# Designing an antibody Fv against a WYL domain-containing protein

The target is a WYL domain-containing protein from Pseudomonadota: MLSSSFWDFLQAYKETIMEQTLVVIHVRFANDGSVREIGECPSGTSPQDWFNALSRHSSNGYESLSGGRGAFRLEPAVIEQIKAAVLSPVT

The starting Fv, numbered sequentially along each chain, is: VH: QVQLVQSGPEVKKPGASVKVSCKASGYTFTSQTISWVRQAPGQGLEWLGWIRVRIGKTNYAQKFQGRVTMTTDTSTSTASMELRSLRSDDTAVYYCARMIRITIAGPRTRTSFIFDPWGQGTLVTVSS VL: DIQMTQSPVSLSASVGDRVTITCRASQSGNGVVNWYQQKPGRAPKLLIYYELRAETGGPSRFSGRGSETEFSLTISSLQPEDFATYYCQQTEGYTPTFGQGTKLEIK

A model of the two together, with the target as the first chain:
Amino acid sequence: MLSSSFWDFLQAYKETIMEQTLVVIHVRFANDGSVREIGECPSGTSPQDWFNALSRHSSNGYESLSGGRGAFRLEPAVIEQIKAAVLSPVT
Amino acid sequence: QVQLVQSGPEVKKPGASVKVSCKASGYTFTSQTISWVRQAPGQGLEWLGWIRVRIGKTNYAQKFQGRVTMTTDTSTSTASMELRSLRSDDTAVYYCARMIRITIAGPRTRTSFIFDPWGQGTLVTVSS
Amino acid sequence: DIQMTQSPVSLSASVGDRVTITCRASQSGNGVVNWYQQKPGRAPKLLIYYELRAETGGPSRFSGRGSETEFSLTISSLQPEDFATYYCQQTEGYTPTFGQGTKLEIK
Repeated sequence: MLSSSFWDFLQAYKETIMEQTLVVIHVRFANDGSVREIGECPSGTSPQDWFNALSRHSSNGYESLSGGRGAFRLEPAVIEQIKAAVLSPVT
Repeated sequence: QVQLVQSGPEVKKPGASVKVSCKASGYTFTSQTISWVRQAPGQGLEWLGWIRVRIGKTNYAQKFQGRVTMTTDTSTSTASMELRSLRSDDTAVYYCARMIRITIAGPRTRTSFIFDPWGQGTLVTVSS
Repeated sequence: DIQMTQSPVSLSASVGDRVTITCRASQSGNGVVNWYQQKPGRAPKLLIYYELRAETGGPSRFSGRGSETEFSLTISSLQPEDFATYYCQQTEGYTPTFGQGTKLEIK
């Protein structure tokens, strides 16, 4: 893990160069209804657990697409917040 | 509420220049990309270029290279587009629009963009 | 540059009809096409980006589909307020190209 000043740099970098952005997290389901692929999935988190975490955060943000697909639309900062919650110990 | 409000209509003679302004409100102007699109009467949409406000970087459509200059003034939250050496076929409604990056995150990340919102448009008439 | 060819150029339909407008790319790009609606005398308005409605609460009758070079906008049950011109927009390389537009008229 890099120093705490590296994390401060990354945050300032995001704020300085970040365009107004929107991230569409794409989901593909297998034929049995399980999550086959999902974007932005953190290492060490199953696709299903990541889908569930996004669903809990974005209760009205999921949208079905054709061909067994779906999407969440989120800002980058919100995605990082959910990732932090999924990866940290429960306290 | 995000809004883009453009300057009023212009009437110009061939060979002149025109400068159309676009004032932004309701969001952080310096983090934006402003795009310019025109529409000749009864015709479709034609992109002229964009400008990244914070760094002033521009990308002009090849058709307009050498004739167009896009600038910003962060103190007034205003983007401007100047078109030089006007011809009668430059008669059009000129729009500014906020250009927002869209990331499609899947097995492979794809990048895209949208124009949202648009200014109300500025009619520029070029006649002799 | 990727050229976008829309069809039809114009279309007349009745309230309640299912309408499909197509847009063909001259070559494959990033696979992301947007759709704008423009009513007479007004600026274009983002309607669909990728395959998603621009507003979460927006009318569900609008849907976008497509792959590689073939893209479509479908209106499942045409309403009187849908009378407008529709434009597709390709998004490859941050150098947008628009289709020439499809004028939708209500019979």

Every structure and outcome here comes from computation, and none has been measured.

## CDR-L2 and the heavy-chain loops

What happens with serine in place of H:Ile104 and lysine in place of L:Arg53 (H: and L: mark the binder's heavy and light chains; target residues have no prefix)? The isoleucine rests against Val24, while the arginine forms a salt bridge with Glu63 and a backbone hydrogen bond to Arg73.

Prediction: Predicted affinity decreases sharply against the starting Fv, which remains the template, meaning the best design so far. No reliable pose emerges. Losing hydrophobic cover over Val24 may matter, though either substitution could be responsible.

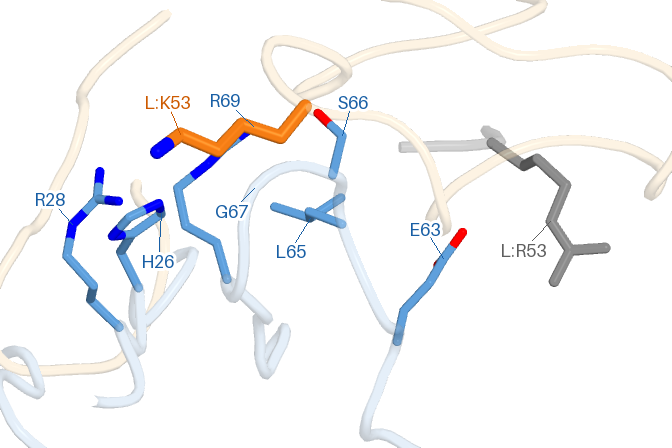
Lysine (orange) in place of L:Arg53 (gray), overlaid on the template's pose, with target Glu63, Leu65 and Arg69 in blue. These views use one predicted model apiece and draw its polar contacts as dashes; the description keeps to bonds found in a majority of the models.

How does the template respond to methionine in place of H:Arg54, which lies against Ile17, and tyrosine in place of L:Thr56, which grazes Arg73?

Prediction: Predicted binding is about the same, so the template stays. The methionine only brushes Thr16 and Ile17, the tyrosine meets Asn60, and H:Arg101 gains a salt bridge with Glu19. Gains and losses may cancel.

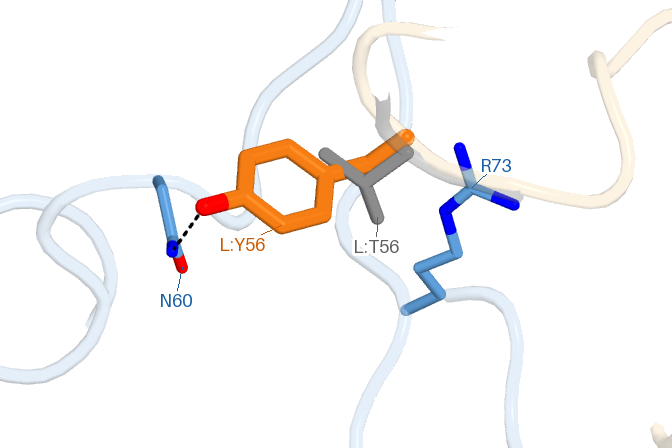
Tyrosine in place of L:Thr56, with target Asn60 and Arg73.

L:Glu51 makes a salt bridge with Arg69, and L:Thr56 skims Arg73. What follows from serine in place of L:Glu51 and aspartate in place of L:Thr56?

Prediction: The modelled interaction gets much weaker, and the Fv cannot be placed with confidence. The lost charge pair is a plausible cause, but the aspartate may contribute.

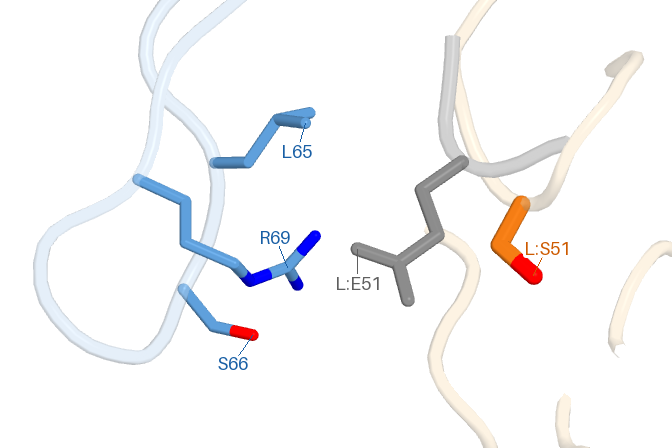
Serine in place of L:Glu51, overlaid on the template's pose, with target Leu65, Ser66 and Arg69.

What about valine in place of H:Ala105 and serine in place of L:Thr91? The alanine shares backbone hydrogen bonds with Val24 and His26 and touches Glu40; the threonine has no lasting target contact.

Prediction: The design is level with the template by the score and is not adopted. Valine keeps the alanine's contacts and adds Gly39, H:Thr103 loses Val23, and the serine stays unengaged. Preserved backbone pairing probably explains the tolerance.

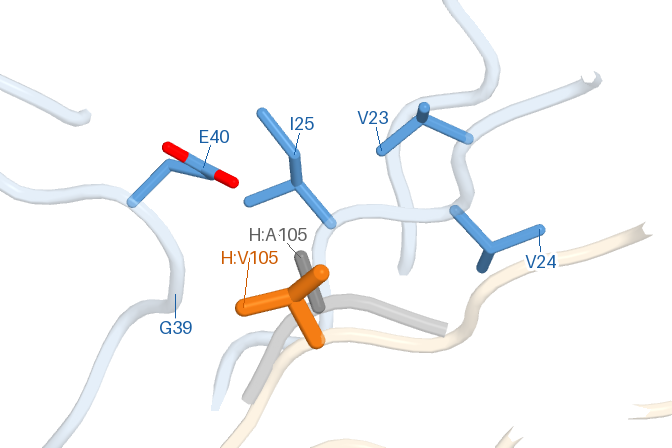
Valine in place of H:Ala105, with target Val24, Gly39 and Glu40.

H:Ile102 touches Leu22, and L:Leu52 nestles among Val24, Glu63, Leu65, Ala71 and Arg73. What comes of leucine in place of H:Ile102 and methionine in place of L:Leu52?

Prediction: Predicted affinity holds steady, and the template stands. Both residues stay hydrophobic and keep their partners except Leu65, which may be enough. Elsewhere, L:Arg65 gains a hydrogen bond to Ser66, and L:Tyr49 loses its packing against Arg73.

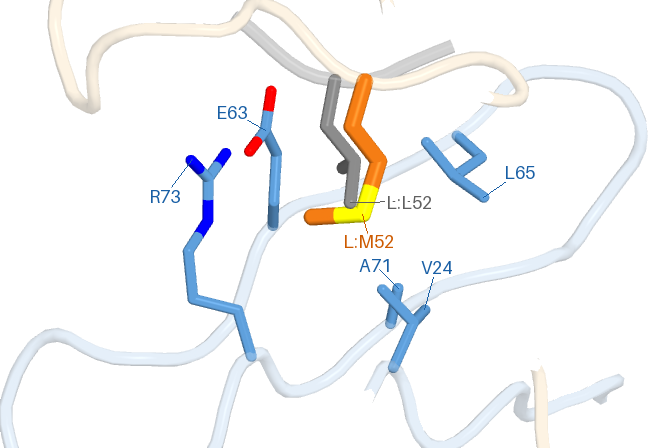
Methionine in place of L:Leu52, with target Val24, Glu63, Leu65, Ala71 and Arg73.

How does a design fare with isoleucine in place of L:Leu52, in that same patch, and methionine in place of L:Arg53, the partner of Glu63?

Prediction: The modelled interaction is essentially unchanged, and neither substitution is kept. Isoleucine reaches only Val24 and Arg73; methionine retains the backbone bond but no salt bridge. That bridge seems dispensable here, although a new one between H:Arg101 and Glu19 may compensate.

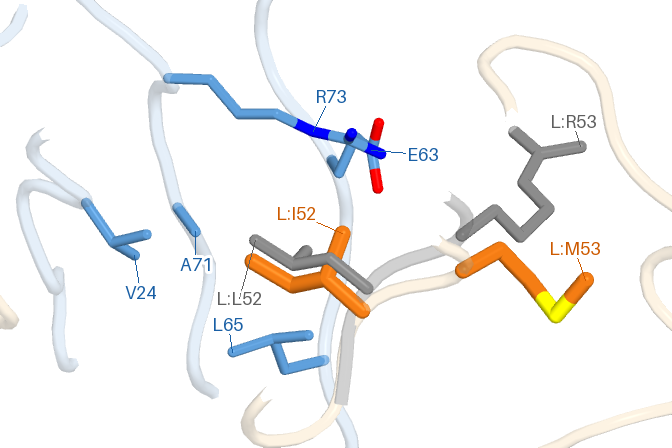
Isoleucine in place of L:Leu52 and methionine in place of L:Arg53, with target Val24, Glu63 and Arg73.

## Around CDR-H1 and CDR-H3

H:Ser31 lightly touches the target loop of Met18, Glu19 and Gln20, as L:Thr56 does Arg73. What is the effect of proline in place of H:Ser31 and serine in place of L:Thr56?

Prediction: Predicted binding hardly moves, leaving the template as it is. Proline grazes the same loop and serine brushes Glu63 and Arg73, contacts probably too slight to matter.

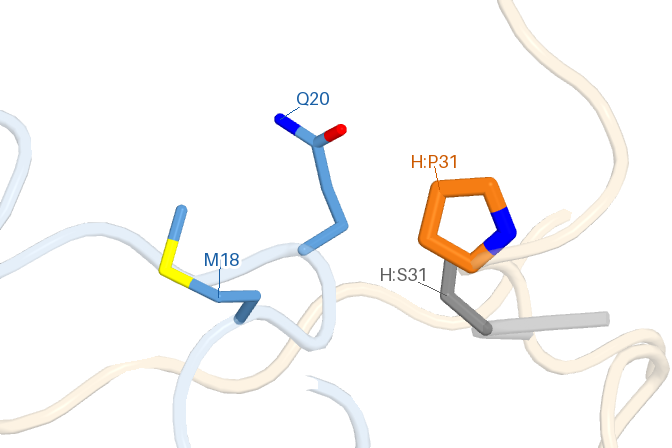
Proline in place of H:Ser31, with target Met18 and Gln20.

What happens with leucine in place of H:Ser31, beside that loop, and lysine in place of H:Met99, which has no steady target partner?

Prediction: Predicted affinity increases, and this design becomes the template. H:Leu31 forms a backbone hydrogen bond with Gln20, and H:Lys99 makes a salt bridge with Glu19 as H:Arg52 loses its own. Either substitution, or both, may secure the loop better.

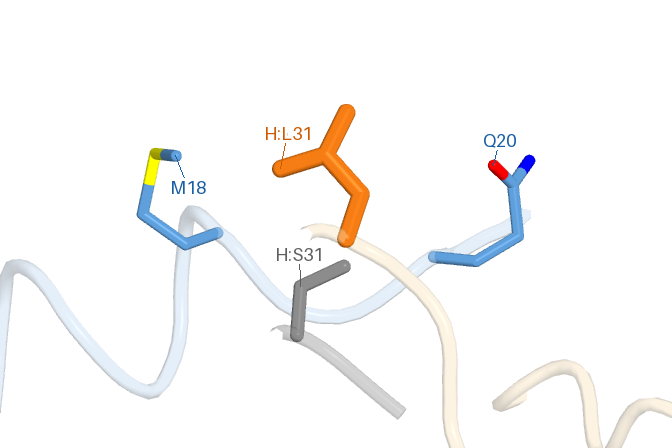
Leucine in place of H:Ser31, with target Met18 and Gln20.

H:Ile102 leans on Leu22, while H:Gly106 skims His26 and Gly39. What follows from glutamate in place of H:Ile102 and threonine in place of H:Gly106?

Prediction: By the score this design is far inferior, and it has no dependable pose. A charge beside hydrophobic Leu22 may be costly, or the binder's loop may need glycine's flexibility.

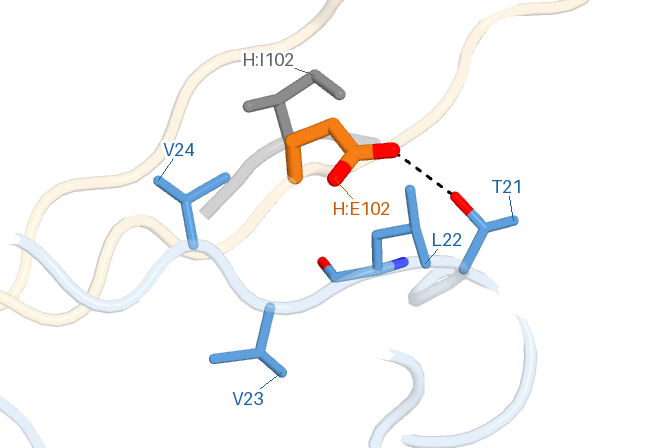
Glutamate in place of H:Ile102, with target Thr21, Leu22, Val23 and Val24.

What about tyrosine in place of H:Thr103 and tryptophan in place of H:Pro107? The threonine pairs its backbone with Leu22 and Val24, and the proline just reaches Glu37.

Prediction: Predicted binding is stronger, and both substitutions join the template. H:Tyr103 keeps the pairing, lies against Val23 and Glu40, and hydrogen-bonds to Glu40. H:Trp107 spreads across His26, Arg28, Glu37 and Arg69. The large rings probably bury more surface, though their separate shares are unknown.

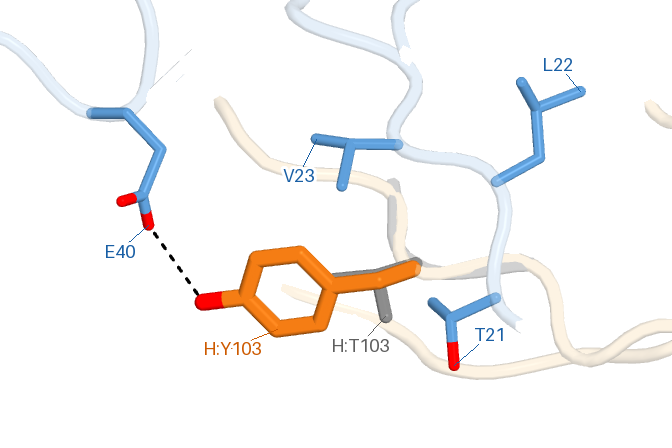
Tyrosine in place of H:Thr103, with target Leu22, Val23 and Glu40.

How does the template respond to tyrosine in place of H:Lys99, which pairs with Glu19, and arginine in place of H:Ile102, which covers Leu22?

Prediction: Predicted affinity decreases steeply, and no trustworthy pose remains. Removing the salt bridge and putting a charge beside Leu22 are both plausible causes.

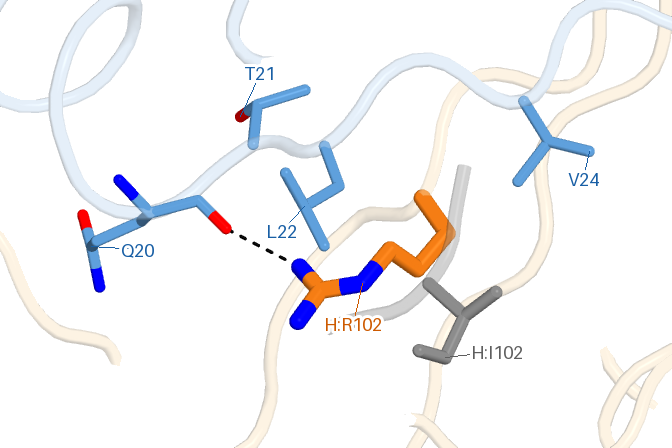
Arginine in place of H:Ile102, with target Gln20, Thr21, Leu22 and Val24.

What if tyrosine in place of H:Lys99, the Glu19 partner, comes with histidine in place of H:Arg54, which now grazes Glu15?

Prediction: The modelled interaction gets far weaker. Neither new residue holds a target contact. H:Arg52 and H:Arg101 form salt bridges with Glu19, but H:Thr33 loses its hydrogen bond there. Both designs with this tyrosine fare badly, suggesting that the lysine matters, although neither isolates it.

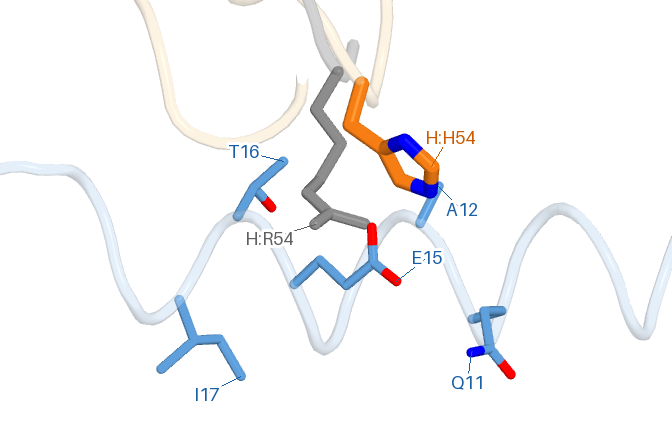
Histidine in place of H:Arg54, with target Glu15, Thr16 and Ile17.

## Along the target's strands

H:Tyr103 engages Val23 and Glu40, and L:Glu51 pairs with Arg69. What comes of methionine in place of H:Tyr103 and asparagine in place of L:Glu51?

Prediction: Predicted binding is much weaker. Methionine keeps the backbone bonds and Val23 but loses Glu40, asparagine merely brushes Leu65, and H:Ile104 slips off Val24. Giving up the polar links to Glu40 and Arg69 probably contributes.

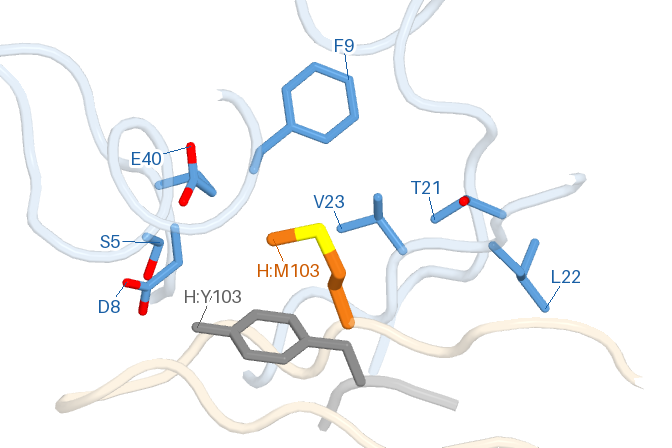
Methionine in place of H:Tyr103, with target Leu22, Val23 and Glu40.

What is the effect of lysine in place of H:Thr33 and serine in place of L:Leu52? The threonine hydrogen-bonds to Glu19, and the leucine sits among Val24, Glu63, Leu65 and Ala71.

Prediction: The design is greatly inferior by the score, with its placement uncertain. Serine may be too small and polar for the leucine's patch, and lysine may crowd the positive charges already around Glu19.

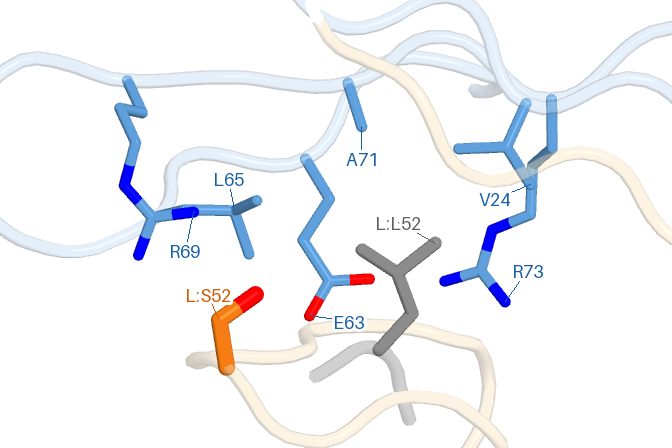
Serine in place of L:Leu52, overlaid on the template's pose, with target Val24, Leu65 and Ala71.

H:Ile104 and L:Leu52 both touch Val24. How does a design fare with leucine in place of H:Ile104 and asparagine in place of L:Leu52?

Prediction: There is a large decrease in predicted affinity, and no convincing pose. A polar amide probably suits this largely hydrophobic patch poorly, though the altered branching of H:Leu104 could also matter.

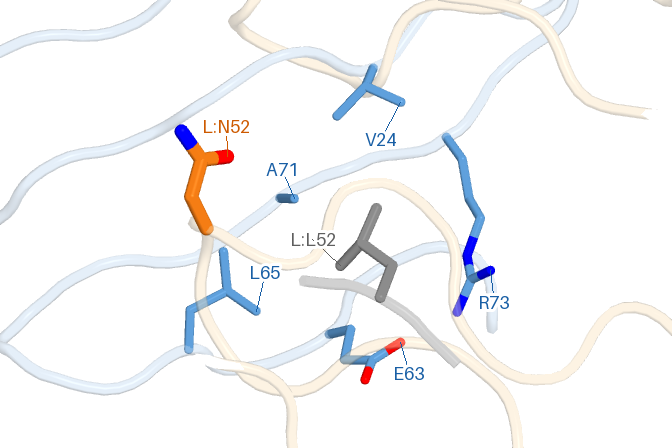
Asparagine in place of L:Leu52, overlaid on the template's pose, with target Val24, Leu65 and Ala71.

What happens with arginine in place of H:Tyr103, which contacts Val23 and Glu40, and isoleucine in place of H:Gly106, which skims His26 and Gly39?

Prediction: The modelled interaction gets much weaker. Arginine keeps the backbone bonds and Val23 and forms a salt bridge with Glu40, isoleucine meets His26, and L:Arg65 loses its bond to Ser66. These contacts do not readily explain so large a drop.

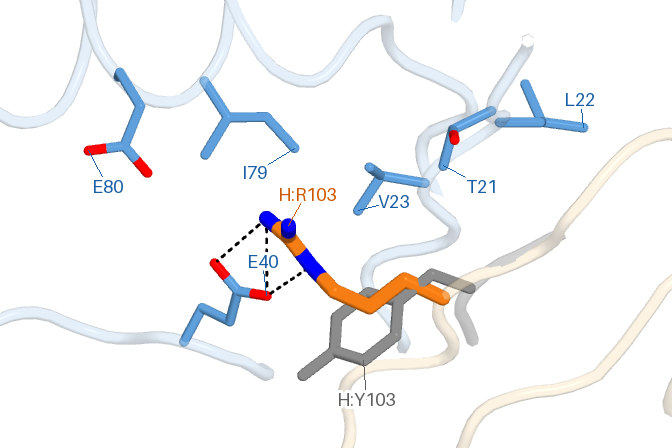
Arginine in place of H:Tyr103, with target Leu22, Val23 and Glu40.

H:Arg101 pairs its backbone with Gln20 and Leu22 and rests on Thr21, while H:Ile102 covers Leu22. What follows from asparagine in place of H:Arg101 and phenylalanine in place of H:Ile102?

Prediction: Predicted binding is weaker. Those contacts persist and asparagine adds a hydrogen bond to Glu19, but L:Tyr49 and L:Tyr50 lose their packing against Leu22 and His26, respectively. The bulkier phenylalanine may displace the light chain.

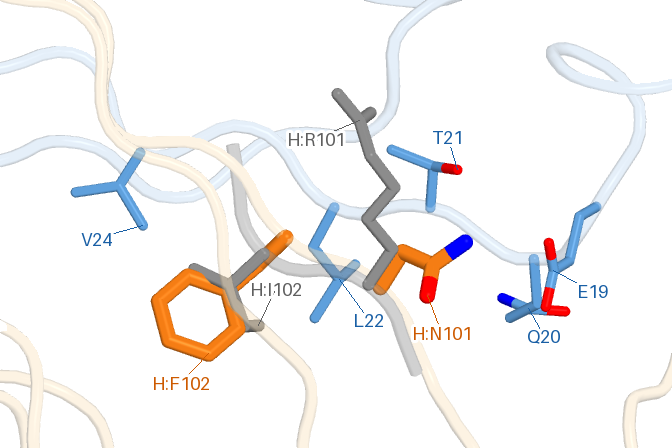
Asparagine in place of H:Arg101 and phenylalanine in place of H:Ile102, with target Glu19, Thr21 and Leu22.

## The whole interface

The best design carries leucine in place of H:Ser31, lysine in place of H:Met99, tyrosine in place of H:Thr103 and tryptophan in place of H:Pro107. Its predicted binding is far stronger than that of the starting Fv, and its interface is modelled with confidence.

Its sequence is: VH: QVQLVQSGPEVKKPGASVKVSCKASGYTFTLQTISWVRQAPGQGLEWLGWIRVRIGKTNYAQKFQGRVTMTTDTSTSTASMELRSLRSDDTAVYYCARKIRIYIAGWRTRTSFIFDPWGQGTLVTVSS VL: DIQMTQSPVSLSASVGDRVTITCRASQSGNGVVNWYQQKPGRAPKLLIYYELRAETGGPSRFSGRGSETEFSLTISSLQPEDFATYYCQQTEGYTPTFGQGTKLEIK

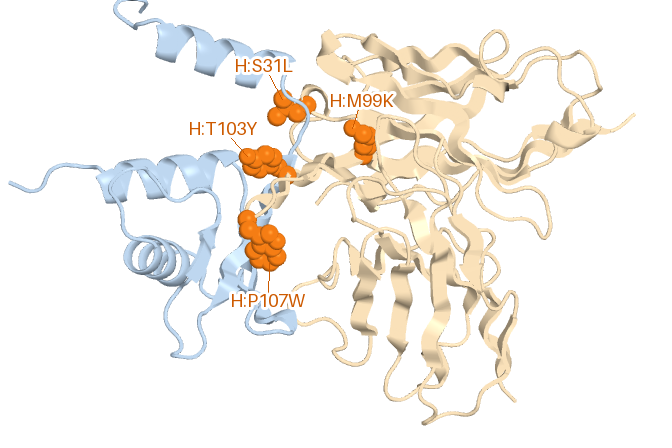
The final complex, with the target pale blue, the binder pale orange and side chains that differ from the start as orange spheres.

The predictions favor a CDR-H3 whose backbone pairs with the target from Gln20 to His26, through H:Arg101, H:Tyr103 and H:Ala105. Between these, they favor aliphatic side chains, H:Ile102 and H:Ile104, over Leu22 and Val24. Large aromatic rings extend the interface, with H:Tyr103 at Val23 and Glu40 and H:Trp107 near His26 and Arg28.

At the target's loop, the favored arrangement has positive H:Lys99 and polar H:Thr33 meeting Glu19, with the backbone of H:Leu31 bonded to Gln20. On the light chain, it has acidic L:Glu51 facing Arg69 and hydrophobic L:Leu52 against Val24, where methionine and isoleucine also appear tolerated.

Because the substitutions come in pairs, warnings about single positions are inferences. With that limit, the predictions favor avoiding a charge in place of H:Ile102, polar residues in place of L:Leu52, bulk in place of H:Gly106, and the loss of H:Lys99, H:Tyr103, H:Ile104 or L:Glu51.